The target is a UPF0758 domain-containing protein from Methanomicrobia, possibly a single domain of it.

Target sequence: MDNSKDSITILDLPPNEKPRERLAKVGEKNLSNAELLAIILRTGSKGNTAIDLATNLLRKYNGDMKQLFSADIQELSKIKGIGLAKAAQIKACFELARRMFEKKSIFKRL

Starting nanobody binder, numbered sequentially along the chain: QVQLVESGGGLVQAGGSLRLSCAASGITIRKLIMAWYRQDPGKQRALVARISDSGSTNYDDSVKGRFTISRDNAKNTVHLQMNSLKPEDTAVYYCNAFDYITGRKYWGQGTQVTVSS

All structures and effects described here come from computation, and none has been measured experimentally.

The first mutant combines Ser52Thr in the binder's CDR2 with Phe98Ile in CDR3. In the starting design, Ser52 hydrogen bonds to target Asp64, and Phe98 rests against target Phe69 and Ser70. The pair is computed to be favorable and becomes the reference. Thr52 trades the hydrogen bond for packing against target Gln67, Ile98 keeps the contact with Ser70, and binder Arg50 gains a hydrogen bond to the Ser70 backbone. These β-branched side chains may fit the helical surface better, although neither mutation can be credited separately.

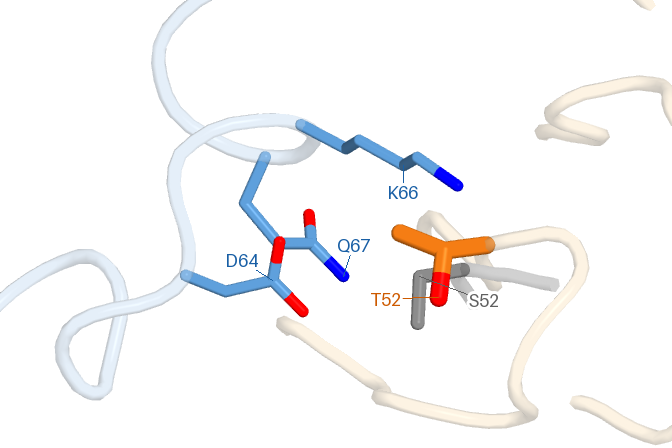
Ser52Thr beside target Asp64, Lys66 and Gln67, with the old side chain in gray, the new one in orange and target residues in blue. Here and below, any dashes link polar atoms that lie close in one sampled model; a bond that most other predictions lack is treated as absent in the text.

Ile33Trp in CDR1 is paired with Asp53Glu in CDR2. In the reference, Ile33 grazes target Lys66, Phe69 and Ser70, while Asp53 forms a salt bridge with Lys66. This mutant is predicted to bind much more weakly. It yields no reliable model of the complex, so new contacts cannot be assigned. The bulky indole may crowd the interface, or the longer glutamate may misplace the charge.

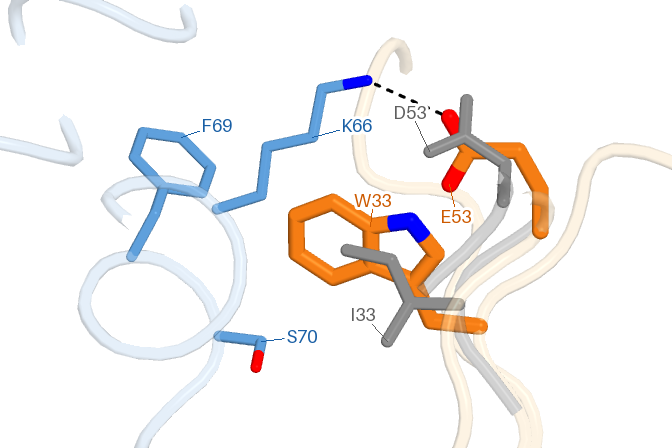
Ile33Trp and Asp53Glu with target Lys66, Phe69 and Ser70.

Asp53Met replaces the same salt-bridging aspartate with a flexible, uncharged residue. The substitution is computed to be unfavorable. Met53 lies against target Lys66 but cannot pair with its charge, and binder Tyr100 also loses its hydrogen bond to that lysine. The aspartate probably both attracts Lys66 and holds it in place for the tyrosine.

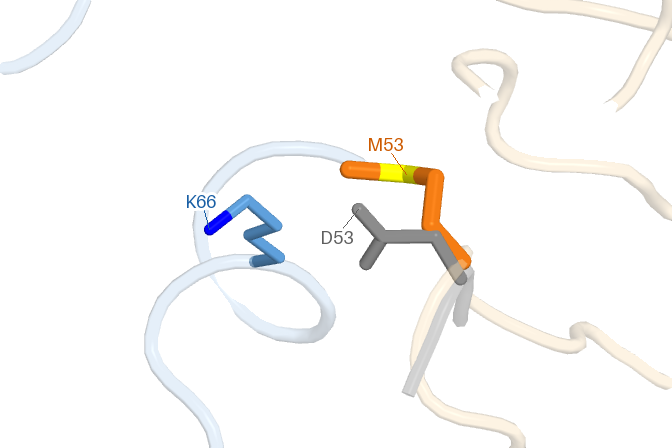
Asp53Met next to target Lys66.

Arg104Gln removes a positive charge from CDR3 at a position with no consistent target contact. Predicted binding is essentially unchanged, and the reference is kept. Gln104 also finds no steady partner, which suggests that this side chain contributes little to the interface.

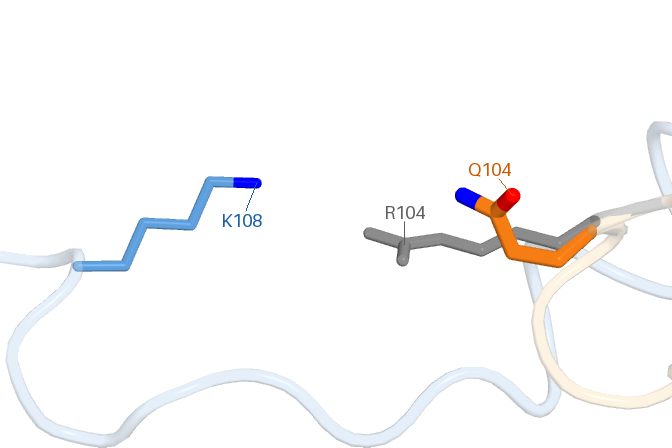
Arg104Gln shown with target Lys108.

Ile33Pro alters the CDR1 residue that lightly touches target Lys66, Phe69 and Ser70. The mutant is predicted to bind more weakly. Pro33 still brushes Lys66 and Ser70, but the CDR2 contacts rearrange around target Asp64: binder Thr52 packs against it and hydrogen bonds to it, Ser54 gains a hydrogen bond, and Ser56 loses its own. Proline restricts the backbone and lacks an amide hydrogen, so it may disturb the support for the neighboring loop.

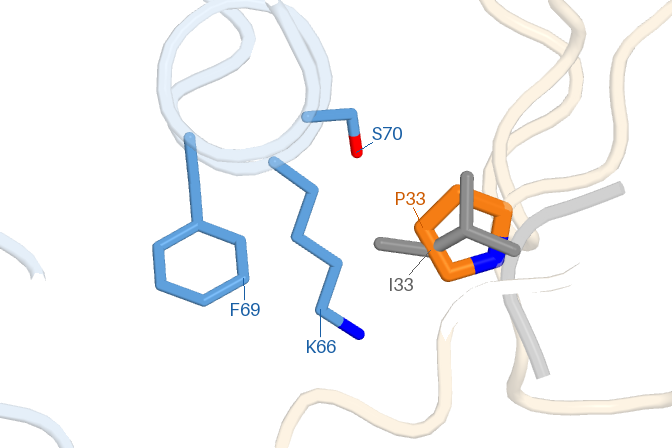
Ile33Pro facing target Lys66, Phe69 and Ser70.

Asn58Asp in CDR2 is introduced together with Thr102Ile in CDR3. Asn58 hydrogen bonds to the backbone of target Lys60 and packs against Tyr61 and Gln67, while Thr102 makes a backbone hydrogen bond with target Arg98. The combination is computed to be strongly unfavorable, and no binding mode is predicted with confidence. Aspartate cannot donate a hydrogen bond as the asparagine amide can, and isoleucine removes a hydroxyl from CDR3. Either change could be responsible.

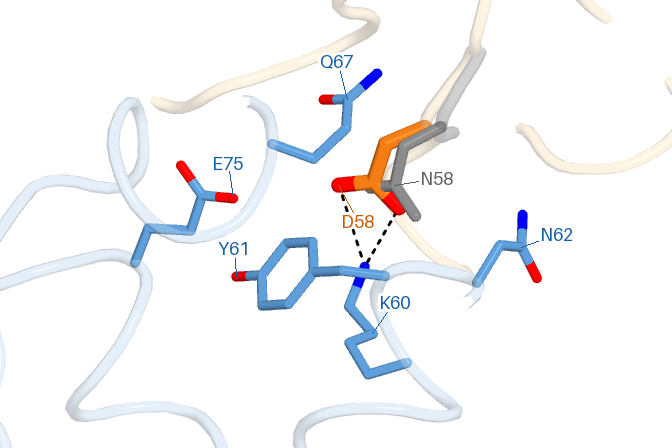
Asn58Asp among target Lys60, Tyr61, Asn62, Gln67 and Glu75.

Ser56Tyr and Gly103Arg enlarge small residues in CDR2 and CDR3, respectively. Ser56 hydrogen bonds to target Asp64 and makes a backbone hydrogen bond with Gln67, whereas Gly103 only just reaches target Arg98. Much weaker binding is predicted, with no dependable placement of the nanobody. Tyrosine may be too large for the serine's site, and the added arginine may repel Arg98 or restrict the loop, but these effects cannot be separated.

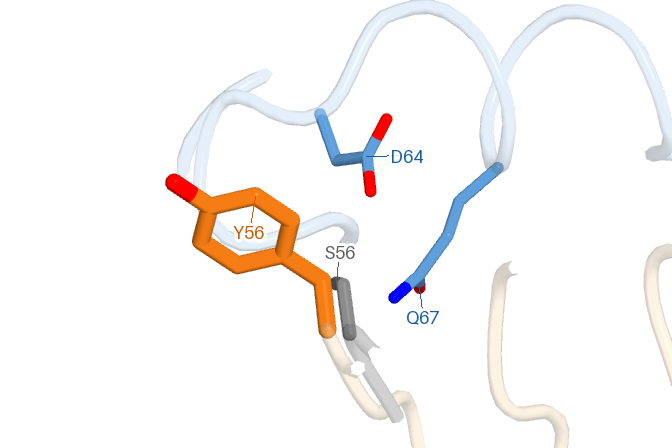
Ser56Tyr near target Asp64 and Gln67.

Asn58Thr changes only the CDR2 asparagine that contacts the backbone of target Lys60 and the Tyr61 and Gln67 residues. The mutation is computed to be roughly neutral and is not carried forward. Thr58 retains the packing on Tyr61 and hydrogen bonds to Gln67 instead of Lys60. The original hydrogen bond therefore appears to be replaceable.

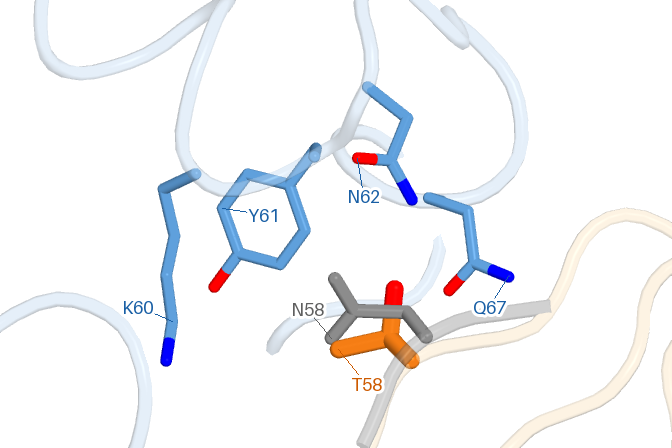
Asn58Thr with target Lys60, Tyr61, Asn62 and Gln67.

Ile101Val shortens a CDR3 residue that makes a backbone hydrogen bond with target Arg98. The mutant is predicted to bind about as tightly as the reference, which stays in place. Val101 preserves the bond, as expected for an interaction that does not use the binder's side chain.

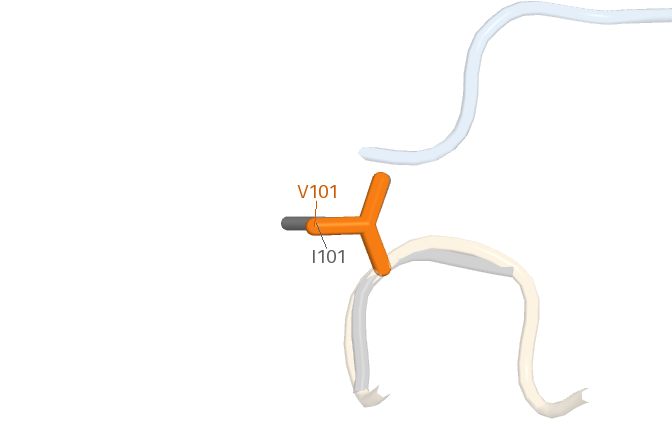
Ile101Val, with no target residue close enough to be drawn.

Asp53Tyr puts an aromatic residue in place of the CDR2 carboxylate that pairs with target Lys66. The computed effect is strongly unfavorable. Tyr53 packs against Lys66 and hydrogen bonds to it, and binder Ile33 gains packing on target Ser70. However, the salt bridge is gone, and binder Tyr100 loses both its hydrogen bond and its packing with Lys66. The new ring seems to compete with Tyr100 for the lysine, which could explain a larger penalty than that of methionine.

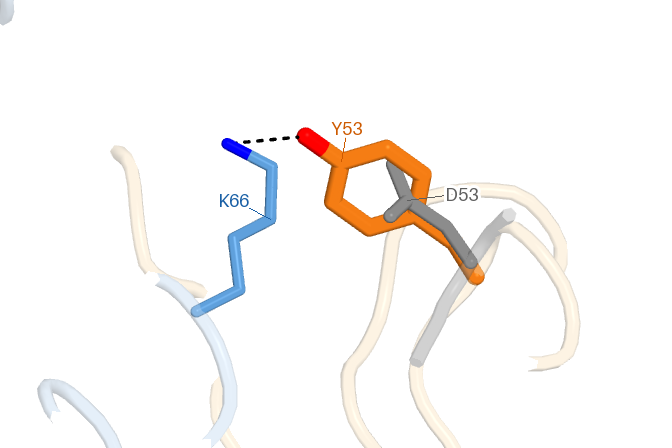
Asp53Tyr beside target Lys66.

Arg50Ser and Ser56Glu both lie in CDR2. Arg50 forms a salt bridge with target Glu75, packs against Gln67 and Ser70, and hydrogen bonds to their backbones, while Ser56 bonds to target Asp64 and Gln67. The double mutant is predicted to bind far more weakly, and its position on the target is uncertain. Serine lacks the reach and charge of arginine, and Glu56 would bring a negative charge close to Asp64. Both changes plausibly contribute.

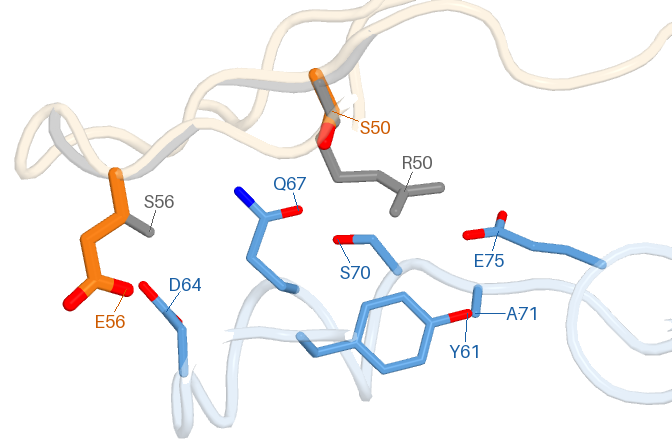
Arg50Ser and Ser56Glu overlaid on the reference pose, with target Tyr61, Asp64, Gln67, Ser70, Ala71 and Glu75.

Asn58His places an imidazole where the binder's asparagine hydrogen bonds to the backbone of target Lys60 and packs against Tyr61 and Gln67. This mutant is predicted to bind more tightly and becomes the new reference. His58 gives up the hydrogen bond but packs against Lys60, Tyr61 and Gln67. Binder Asp61 gains a salt bridge with target Lys60, and binder Arg50 exchanges its hydrogen bond to the Ser70 backbone for one to the Gln67 side chain. The flat ring probably covers this patch better than asparagine or threonine does, and the adjustments around it may add to the gain.

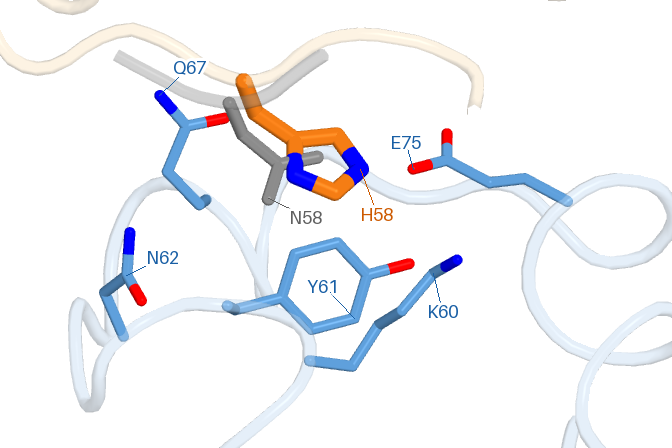
Asn58His among target Lys60, Tyr61, Asn62, Gln67 and Glu75.

Arg50Leu introduces a nonpolar side chain into CDR2. In the current reference, Arg50 pairs with target Glu75, hydrogen bonds to the side chain and backbone of Gln67, and packs against Gln67 and Ser70. The change is computed to be highly unfavorable, leaving no credible bound arrangement. Leucine can supply neither the charge nor the side-chain hydrogen bonds, which points to Arg50 as an anchor. Loss of the arginine may likewise be enough to explain the Arg50Ser, Ser56Glu result.

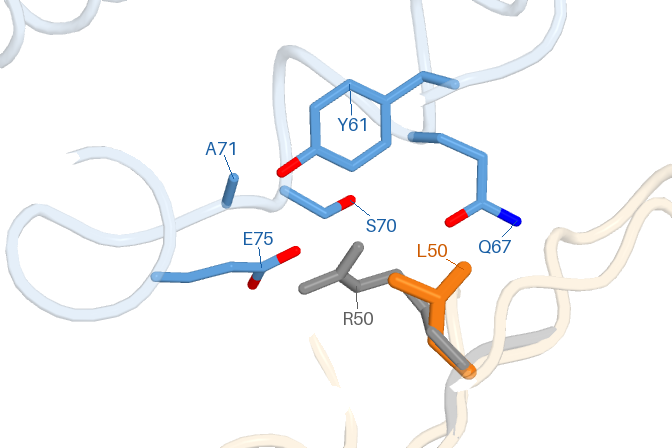
Arg50Leu overlaid on the reference pose, with target Tyr61, Gln67, Ser70, Ala71 and Glu75.

Thr52Val and Asp53Arg alter adjacent CDR2 residues. Thr52 packs against target Lys66 and Gln67, and Asp53 forms the salt bridge with Lys66. Binding is predicted to be much weaker. Val52 keeps the threonine's packing, but Arg53 makes no stable target contact. Binder Tyr100 loses its hydrogen bond to Lys66, and binder Arg50 and Ile98 lose packing on Gln67 and Ser70, respectively, although Ile33 now packs against target Phe69 and Ser70. Charge reversal beside Lys66 is the likelier cause, given the other results at position 53, but the valine is not tested alone.

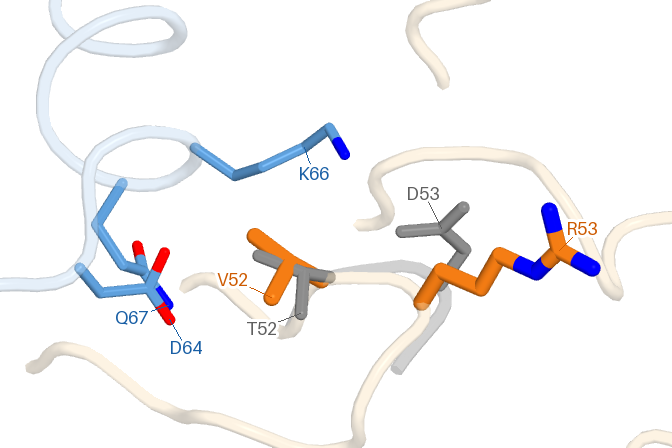
Thr52Val and Asp53Arg with target Asp64, Lys66 and Gln67.

Ile33Lys in CDR1 accompanies Tyr100Val in CDR3. Ile33 makes only glancing contact with target Lys66 and Ser70, while Tyr100 hydrogen bonds to Lys66 and packs against it and Phe69. Together the mutations are computed to be very unfavorable, and the complex cannot be modelled with confidence. Valine lacks the tyrosine's ring and hydroxyl, and Lys33 would add a positive charge near target Lys66. Their individual shares of the effect are unknown.

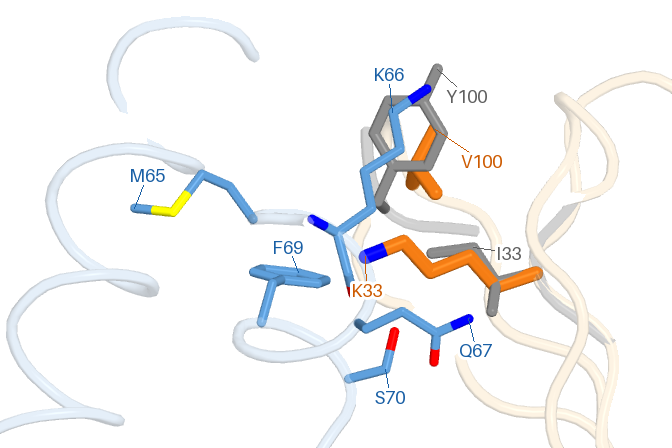
Tyr100Val and Ile33Lys overlaid on the reference pose, with target Met65, Lys66, Gln67, Phe69 and Ser70.

Thr57Ser removes a methyl group from a CDR2 residue that makes slight contact with target Gln67. No appreciable change in binding is predicted, and the reference is retained. Ser57 has the same marginal contact, so the methyl group appears dispensable.

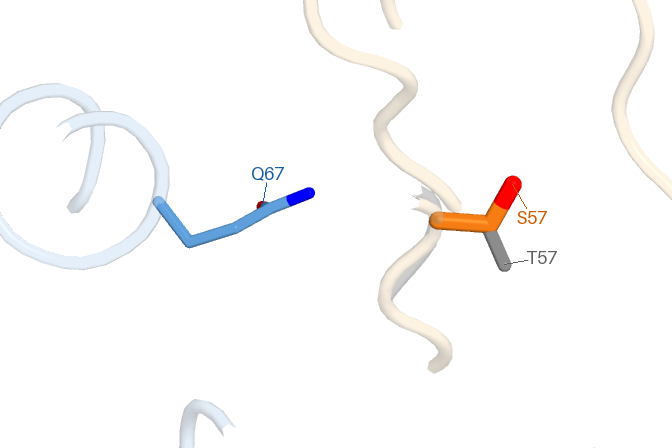
Thr57Ser next to target Gln67.

The best design overall carries Ser52Thr, Asn58His and Phe98Ile. It is predicted to bind more tightly than the starting nanobody, and its interface is modelled with moderate confidence.

Final sequence: QVQLVESGGGLVQAGGSLRLSCAASGITIRKLIMAWYRQDPGKQRALVARITDSGSTHYDDSVKGRFTISRDNAKNTVHLQMNSLKPEDTAVYYCNAIDYITGRKYWGQGTQVTVSS

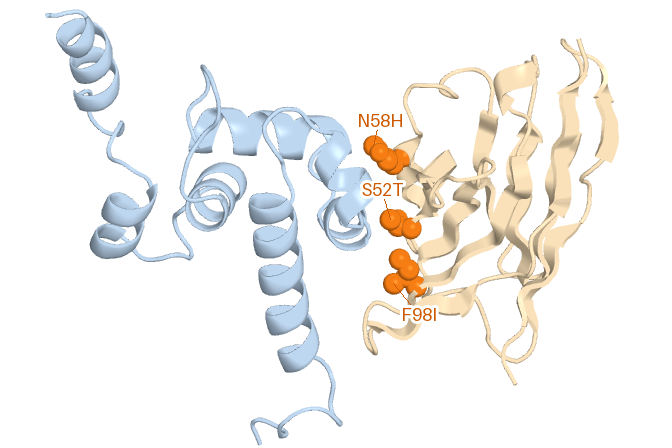
The whole final complex, with the target in pale blue, the binder in pale orange and the side chains that differ from the start as orange spheres.

The predictions favor a binder that complements the charges around the target's helical stretch from Lys66 to Ser70. The clearest preferences are for a long, positive, hydrogen-bonding arginine at binder position 50, reaching target Gln67 and Glu75, and a short, negative aspartate at 53, paired with target Lys66. Tyr100 and the small, polar Ser56 engage target Lys66 and Asp64, respectively, although both are tested only in double mutants. Packing is favored from histidine at 58, against target Lys60, Tyr61 and Gln67, and from Thr52 and Ile98 taken together.

In the model, the binder's framework extends the interface, with Leu47 against target Glu75 and with Asp60 and Asp61 paired to target Lys78 and Lys60. Binder residues 101 and 102 hold target Arg98 through backbone hydrogen bonds. Positions 57, 101 and 104 tolerate the modest changes tried, with no predicted gain. The predictions argue against removing Arg50, neutralizing or reversing the charge at 53, and placing proline at 33. Less conclusively, they also disfavor bulky or charged residues at binder positions 33 and 56.